The target is a DUF4326 domain-containing protein.

Target sequence: MMKVLIMYHPDFASKGKFVRKLTRIFSESSEYEILYFEDHQDLIHNHFASDLILKLDHDTLADPFKIDLTHAIIFDSALKPVFTTVYETLSSQIPVRYIKDKITFVSNKDRGEHFDVYCGRGTLWGNPYAIGVDGDRDEVIRKFKYDFDRNFLKGGEDFKEKLKAHRGKILGCHCKPYPCHGDVLARFLNELDDGE

Starting nanobody sequence: QVQLVESGGGVVQAGGSLRLSCAASGSIDNIERYAWYRQAPGNVRRLVAAILTRNGNTNYEDSVRGRFTISRDNAENTVSLQMNSLKPEDTAIYYCNVIRISRDTDGFSVSWGQGTQVTVSS

Co-folded model of the target and the binder:
Amino acid sequence: MMKVLIMYHPDFASKGKFVRKLTRIFSESSEYEILYFEDHQDLIHNHFASDLILKLDHDTLADPFKIDLTHAIIFDSALKPVFTTVYETLSSQIPVRYIKDKITFVSNKDRGEHFDVYCGRGTLWGNPYAIGVDGDRDEVIRKFKYDFDRNFLKGGEDFKEKLKAHRGKILGCHCKPYPCHGDVLARFLNELDDGE
Amino acid sequence: QVQLVESGGGVVQAGGSLRLSCAASGSIDNIERYAWYRQAPGNVRRLVAAILTRNGNTNYEDSVRGRFTISRDNAENTVSLQMNSLKPEDTAIYYCNVIRISRDTDGFSVSWGQGTQVTVSS
Repeated sequence: MMKVLIMYHPDFASKGKFVRKLTRIFSESSEYEILYFEDHQDLIHNHFASDLILKLDHDTLADPFKIDLTHAIIFDSALKPVFTTVYETLSSQIPVRYIKDKITFVSNKDRGEHFDVYCGRGTLWGNPYAIGVDGDRDEVIRKFKYDFDRNFLKGGEDFKEKLKAHRGKILGCHCKPYPCHGDVLARFLNELDDGE
Repeated sequence: QVQLVESGGGVVQAGGSLRLSCAASGSIDNIERYAWYRQAPGNVRRLVAAILTRNGNTNYEDSVRGRFTISRDNAENTVSLQMNSLKPEDTAIYYCNVIRISRDTDGFSVSWGQGTQVTVSS
């Protein structure tokens, strides 16, 4: 029986890539148990039957040999990896499939943080709804998301097509650590399969 | 498709030694780990010892550490388990196991031998 640890970056949201990679990885096996610590995007629960999955306590990984962990699959950010130490530890004892993904992030320009694409007011990517005028922070983000989902933003369907060119980049905003419309943009990009 | 053939099991007195051997054939160029498992009567199959092909790192169950030694013969594609200072508690069916990762699909697979009986009498 294979016991397979699956870990993925909290912002990894690509169901398509997750399913594609796992279908290939499990193509030669029918008897396995899935182990995990976190399932931030419900990717594990939505893909595997509930009797095949087991949540681990974070203390459990002290000795992979004692729990008979046979394999690990790690989906990590290409740009801002968070599992490099875990990968090094696990790969010293078991086979590990380390899968990079072009995860898009949002940074705060006002804090001097690096960004590749500015998404504030006055750009194609800006939120046309203003806090205090069109609602509070949550309301303006909801309005932006409503328009985004329905192709009501400037450029119509072309908005999303142009946005896809920025997958795996850092979007610059003025808001982090508070939520903003940049999160709607990044989420859309992170749900795409990067084809790699 | 890896074929695994174990040998070397038998009956031995407590304190004695046995050497198990496992010959691997077929798609052996992608084997990532060799291991020995054992299953005592009425119990689940448990990992005893493992060796990674990439770097030769070995790991052992606590109850056998210092008594059992897993080794690999690169030339013959065999893995062995030298079992010294045997105890009645070591009585089990011992299984050879390999883990493969396919280069084409990244597919994981596990293969098992038929098992070889080890009986340690008091």

All structures and binding outcomes here come from computational prediction, and none has been measured.

The first mutant carries Asn59→Ile in the binder's CDR2 and Gly107→Gln in its CDR3. Asn59 rests against target Phe65, while Gly107 only grazes target Arg24, Ile25 and Glu28. The pair is predicted to be damaging, so the starting design remains the template. Ile59 adds target Gln93, but Gln107 finds no firm contact. Nearby, binder Arg100 loses its salt bridge to target Glu28 and binder Asp106 stops packing against target Arg97, suggesting that the long glutamine disturbs the loop for little return.

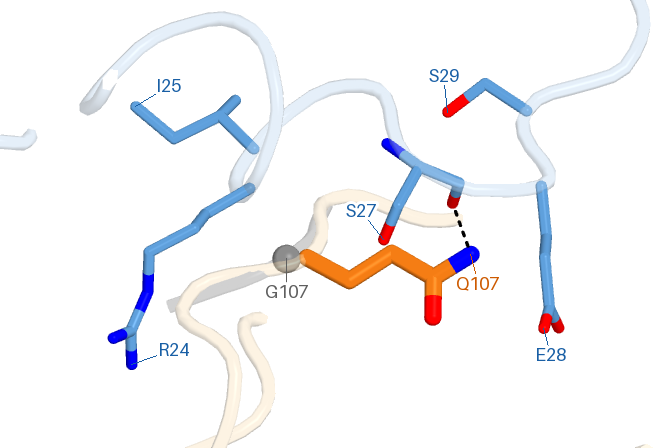
Gly107→Gln beside target Arg24, Ile25 and Glu28, with the old residue gray, the new one orange and target residues blue. These views use one predicted model apiece and draw its polar contacts as dashes; some don't hold up in repeat predictions, and the text doesn't count them.

Arg33→His in CDR1 comes with Asn57→Thr in CDR2. Arg33 brushes target Leu69, Thr70 and Gln93, and Asn57 hydrogen-bonds to the backbone of target Ser92. This mutant is expected to be a much weaker binder. No reliable complex emerges, so contacts cannot explain the result, though histidine may lack arginine's reach and threonine may miss the backbone bond.

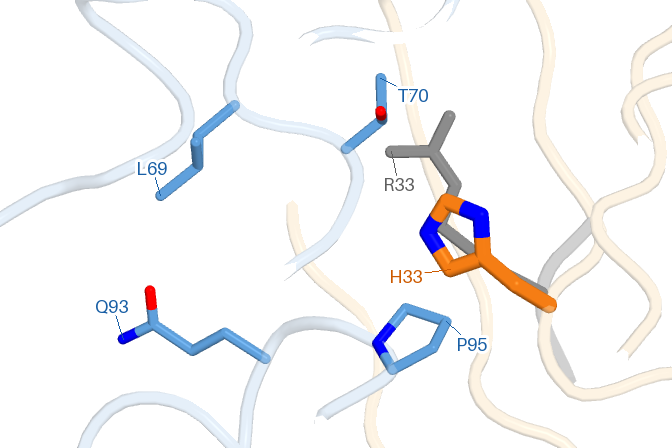
Arg33→His with target Leu69, Thr70, Gln93 and Pro95.

Asn57→Gly and Ser102→Thr replace that same partner of target Ser92 and a CDR3 serine in light contact with target Glu28. The modelled interface deteriorates. Thr102 settles against Glu28 and binder Asn59 gains a hydrogen bond to target Gln93, but Gly57 has no lasting contact. Losing the asparagine's bond, perhaps along with some CDR2 rigidity, seems to outweigh those gains.

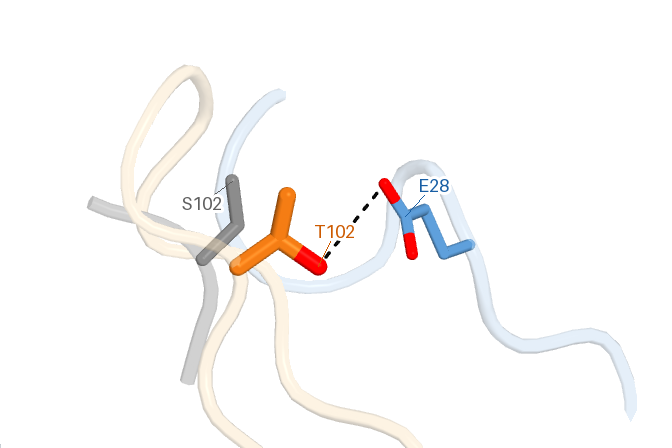
Ser102→Thr next to target Glu28.

The next mutant combines Glu32→Pro and Thr105→Ile. Glu32 lies against target Pro95, and Thr105 skims target Arg24, Ile25, Ser27 and Glu28. Together they are predicted to be severely damaging, and the binder can no longer be placed with confidence. Proline could distort CDR1, or isoleucine could be a poor match for a largely polar patch, but the effects cannot be separated.

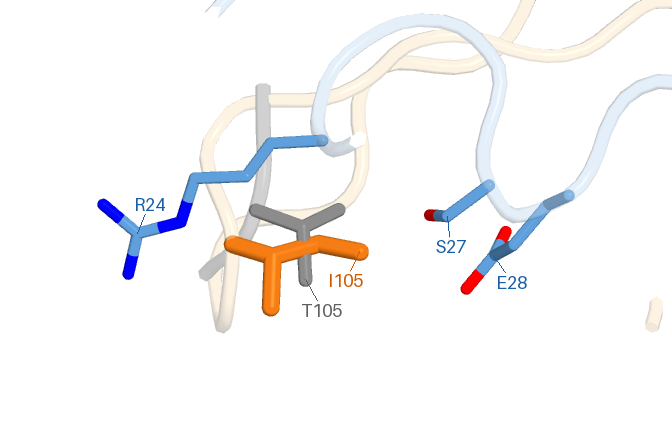
Thr105→Ile near target Arg24, Ser27 and Glu28.

Ile101→Asn and Asp106→Tyr both fall in CDR3, where Ile101 sits on target Pro95 and Asp106 lies along target Arg97 in a salt bridge. These substitutions are expected to reduce affinity. Asn101 now hydrogen-bonds to Arg97, as does the backbone of Tyr106, which also leans on target Arg24. The new bonds apparently fail to repay the lost nonpolar contact with Pro95 and the salt bridges lost at binder positions 106 and 100.

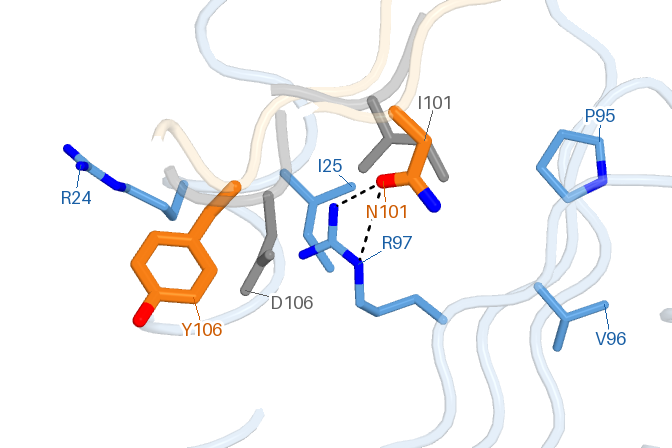
Asp106→Tyr and Ile101→Asn among target Arg24, Pro95 and Arg97.

Leu52→Ser changes a CDR2 residue that covers target Ser92 and Gln93, while Asp106→Pro changes the partner of target Arg97. The modelled interface deteriorates sharply, leaving no trustworthy binding mode to inspect. Proline restricts the backbone and has no amide hydrogen to donate, which may not suit this part of CDR3, although the small serine could also contribute.

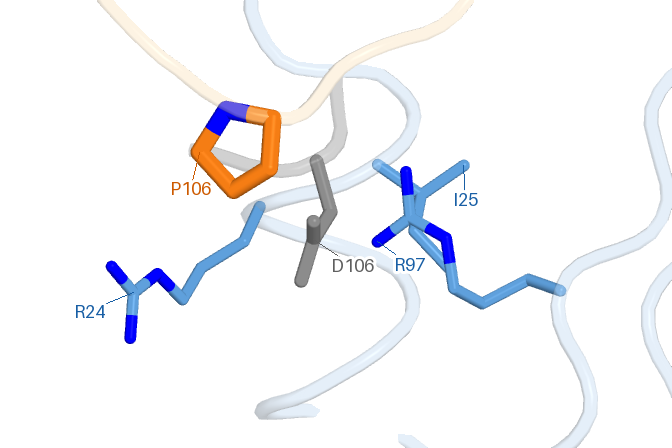
Asp106→Pro with target Arg24, Ile25 and Arg97.

In another mutant, Arg54→Asn accompanies Asp106→Leu. Arg54 hydrogen-bonds to the backbone of target Ser91, and Asp106 pairs with target Arg97. A weaker binder is expected. Leu106 gives up the salt bridge but still lies against Arg97 and bonds to it through the backbone, and binder Asn59 gains a bond to target Gln93. Asn54 makes no persistent contact, probably because it is too short to reach Ser91.

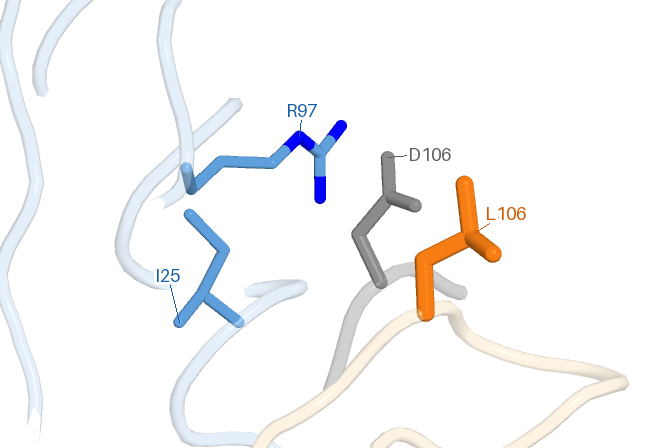
Asp106→Leu beside target Ile25 and Arg97.

Asn59→Thr is tried with Phe108→Leu. Asn59 touches target Phe65, while Phe108 nestles among target Met2, Ile25, His71, Ile73 and Arg97 and forms a main-chain hydrogen bond with Ile25. The combination is predicted to be very damaging, and it yields no dependable pose. Leucine plausibly cannot fill this largely hydrophobic pocket as the aromatic ring does, but the threonine may share the blame.

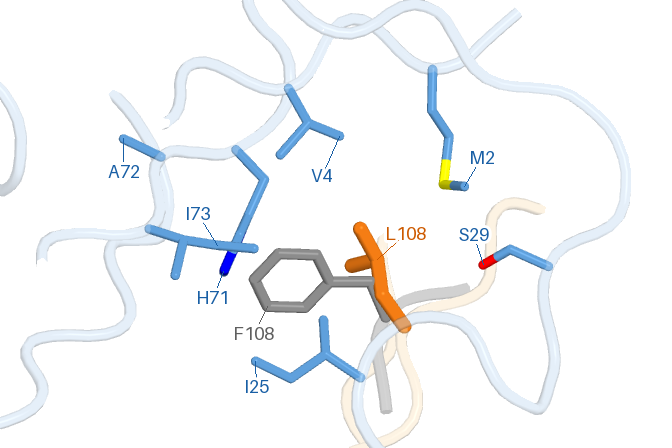
Phe108→Leu among target Met2, Val4, Ile25, His71 and Ile73.

Thr105→Gln and Asp106→Leu alter neighbors, the first loosely touching target Arg24, Ile25, Ser27 and Glu28 and the second bridging to target Arg97. Affinity is expected to fall steeply. The complex is too uncertain for its contacts to be read. Since Leu106 still allows a defined pose when paired with Asn54, the longer glutamine at 105, alone or together with the leucine, is the likelier problem.

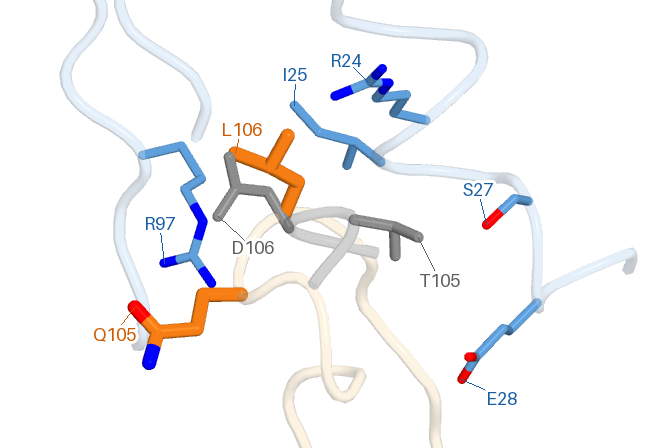
Asp106→Leu and Thr105→Gln near target Arg24, Glu28 and Arg97.

Next come Ile28→Thr and Gly107→Ala. Binder Ile28, in CDR1, has no stable contact with the target, and Gly107 grazes target Arg24, Ile25 and Glu28. The pair is predicted to be advantageous and becomes the template. Ala107 packs against target Glu28, although binder Arg100 loses its salt bridge to that residue. A methyl group may fit where the earlier glutamine is too large. Thr28 stays off the interface, so any contribution from it would presumably be indirect.

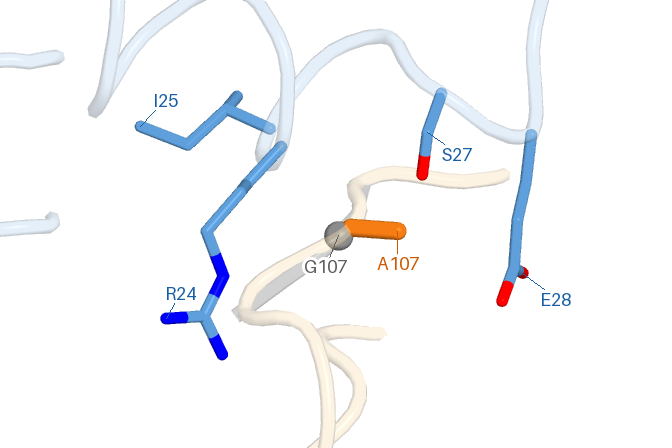
Gly107→Ala with target Arg24, Ile25, Ser27 and Glu28.

On this template, Arg33→Asp is paired with Ile99→Leu. Arg33 lightly touches target Leu69, Gln93 and Ile94, and Ile99 in CDR3 presses on target Thr70, His71 and Pro95. The result is expected to be a far weaker binder, with no convincing placement on the target. As with histidine, a shorter residue at 33 accompanies a large loss, hinting that length or positive charge matters there. Leucine's different branching may also fit poorly.

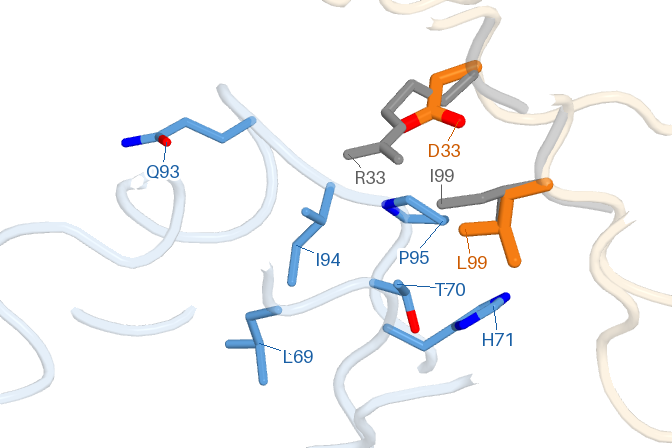
Ile99→Leu and Arg33→Asp overlaid on the template's pose, with target Leu69, Thr70, His71 and Pro95.

Arg54→Thr and Ser109→Phe replace the arginine bonded to the backbone of target Ser91 and a serine at the fringe of target Met2, Glu28 and His71. Here the modelled interface deteriorates. Thr54, like Asn54 before it, appears too short to reach the target. Phe109 meets target Glu28 and binder Arg33 meets target Pro95, but binder Tyr37, Ile99 and Phe108 lose packing against target Asp68, His71 and Met2, respectively. The added ring may be nudging the binder out of its seat.

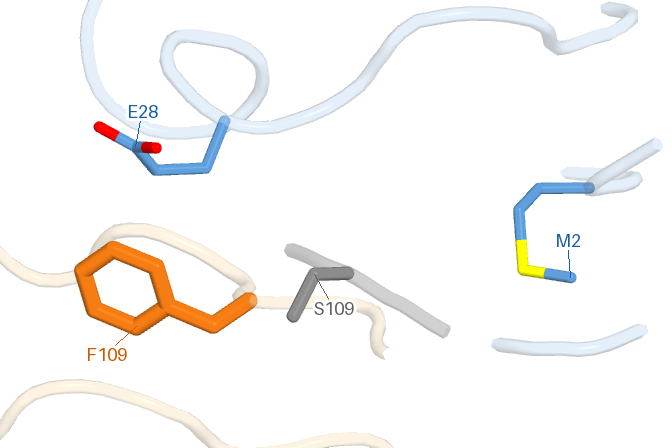
Ser109→Phe beside target Met2 and Glu28.

Leu52→Asn is combined with Ser109→Gly. In the template, Leu52 lies across target Ser92, Gln93 and Ile94, and Ser109 has only glancing contacts with target Met2, Glu28 and His71. The substitutions are expected to enhance affinity, and both are carried forward. Neither new residue touches the target much, and the gains appear elsewhere. Binder Ala50 packs against target Phe65, binder Asn55 bonds to the backbone of target Ser92, and the backbone of binder Arg100 bonds to target His71. Easing the fit at one or both positions may let the loops settle closer.

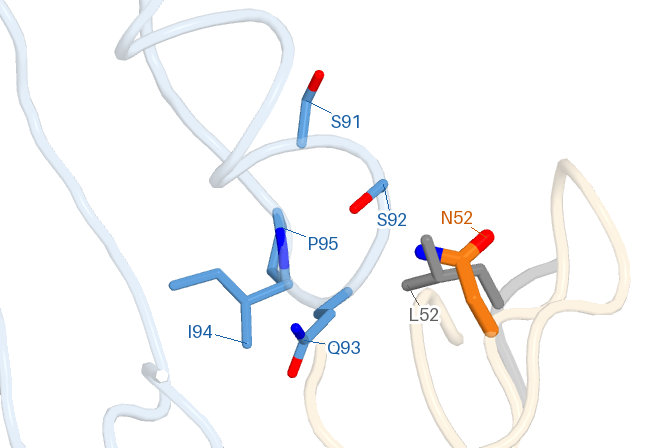
Leu52→Asn along the target stretch from Ser91 to Pro95.

Thr105→Ser and Val110→Pro follow. By now Thr105 hydrogen-bonds to target Glu28, while Val110 rests on target Met2. This pair is predicted to be highly damaging, and no credible complex remains to show why. Serine keeps the hydroxyl, so backbone strain from a proline close to binder Phe108 is a natural suspect. However, every mutant that replaces Thr105 fares very badly, so the serine cannot be assumed harmless.

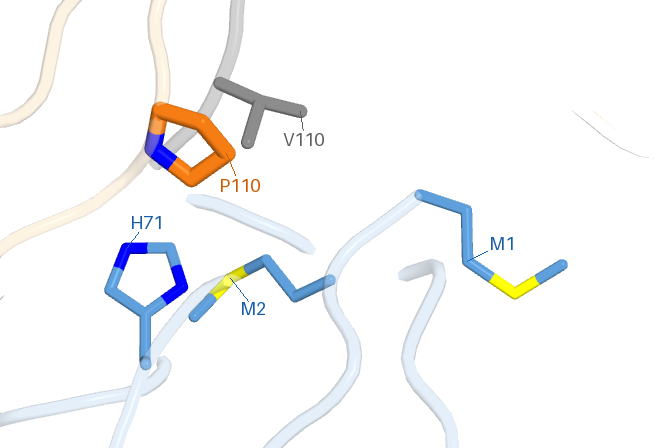
Val110→Pro near target Met1, Met2 and His71.

With Asn59→Glu and Phe108→Ile, the residues replaced are the asparagine on target Phe65 and the ring enclosed by target Met2, Val4, Ile25, His71, Ile73 and Arg97. The modelled interface deteriorates greatly. Glu59 still touches Phe65. Ile108 keeps the main-chain bond to Ile25 and picks up target Phe26 and Ser29, but loses Ile73 and Arg97. Binder Arg100 regains its salt bridge, while binder Ala50 and Thr105 lose their holds on target Phe65 and Glu28. Taken with the Leu108 mutant, this suggests that the pocket prefers an aromatic ring, though both mutants also change Asn59.

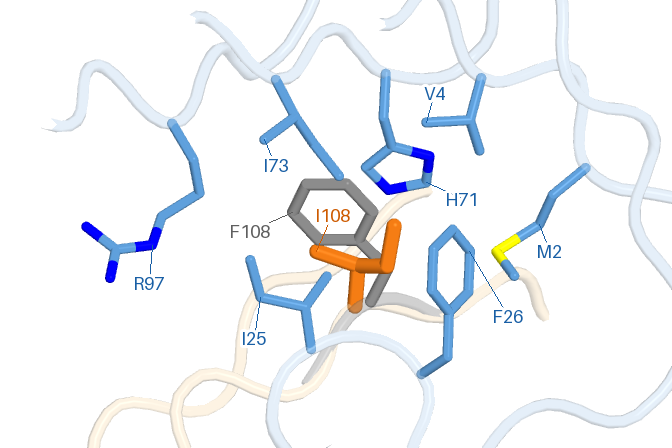
Phe108→Ile among target Met2, Ile25, Phe26, His71, Ile73 and Arg97.

Ile99→Ala and Asp106→Gly shorten the side chain lying on target Thr70, His71 and Pro95 and remove the one now salt-bridged to target Arg24 and Arg97. This mutant is expected to be a stronger binder and takes over as the template. Ala99 keeps only Pro95, and Gly106 bonds to Arg97 through its backbone. New hydrogen bonds reach the target's backbone, from binder Arg33 to Leu69 and from binder Asn52 to Ser91 and Ser92. Less bulk in CDR3 may allow a closer fit overall, and the aspartate's salt bridges appear dispensable in this setting.

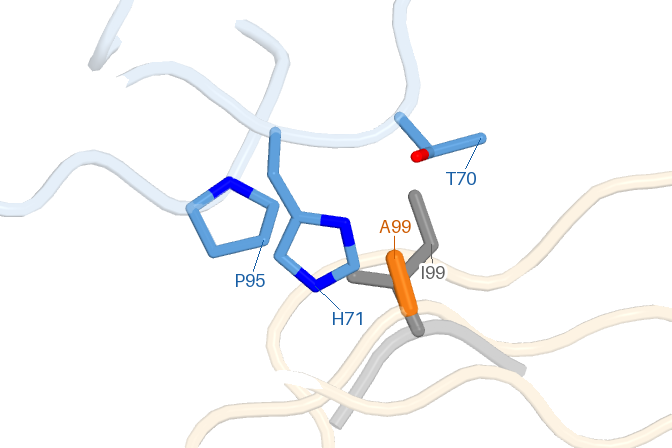
Ile99→Ala with target Thr70, His71 and Pro95.

That mutant is the best design overall and is predicted to be a much stronger binder than the start, with a confidently modelled interface. It carries Ile28→Thr, Leu52→Asn, Ile99→Ala, Asp106→Gly, Gly107→Ala and Ser109→Gly.

Final sequence: QVQLVESGGGVVQAGGSLRLSCAASGSTDNIERYAWYRQAPGNVRRLVAAINTRNGNTNYEDSVRGRFTISRDNAENTVSLQMNSLKPEDTAIYYCNVARISRDTGAFGVSWGQGTQVTVSS

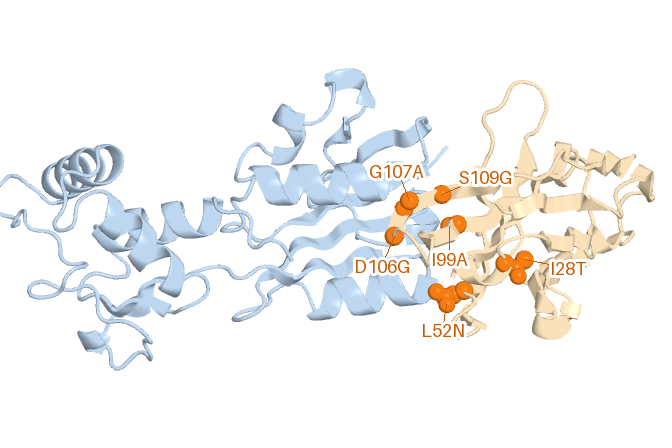
The whole final complex, with the target pale blue, the binder pale orange and side chains that differ from the start as orange spheres.

For this target, the predictions favor a CDR3 that places an aromatic Phe108 in the pocket formed by target Met2, Val4, Ile25, His71, Ala72, Ile73 and Arg97. Around it they favor small residues at binder positions 99, 106, 107 and 109, with backbone hydrogen bonds to target Ile25, His71 and Arg97. Binder Ile101 and Val110 supply nonpolar contact with target Pro95 and Met2, and Thr105 bonds to target Glu28.

Outside CDR3, the preference is for polar side chains that reach the target's backbone: long arginines at binder positions 33 and 54 for Leu69 and Ser91, and asparagines at 52 and 55 for the Ser91–Ser92 stretch. Binder Tyr37, Leu47, Ala50 and Asn59 cover the patch around target Phe65 and Asp68.

The predictions disfavor prolines at binder positions 32, 106 and 110, bulky residues at 106, 107 and 109, aliphatic replacements for Phe108, shorter residues at 33 and 54, and the substitutions tried at 57, 59, 101 and 105. Because every substitution comes paired with another, each of these single-position preferences remains an inference.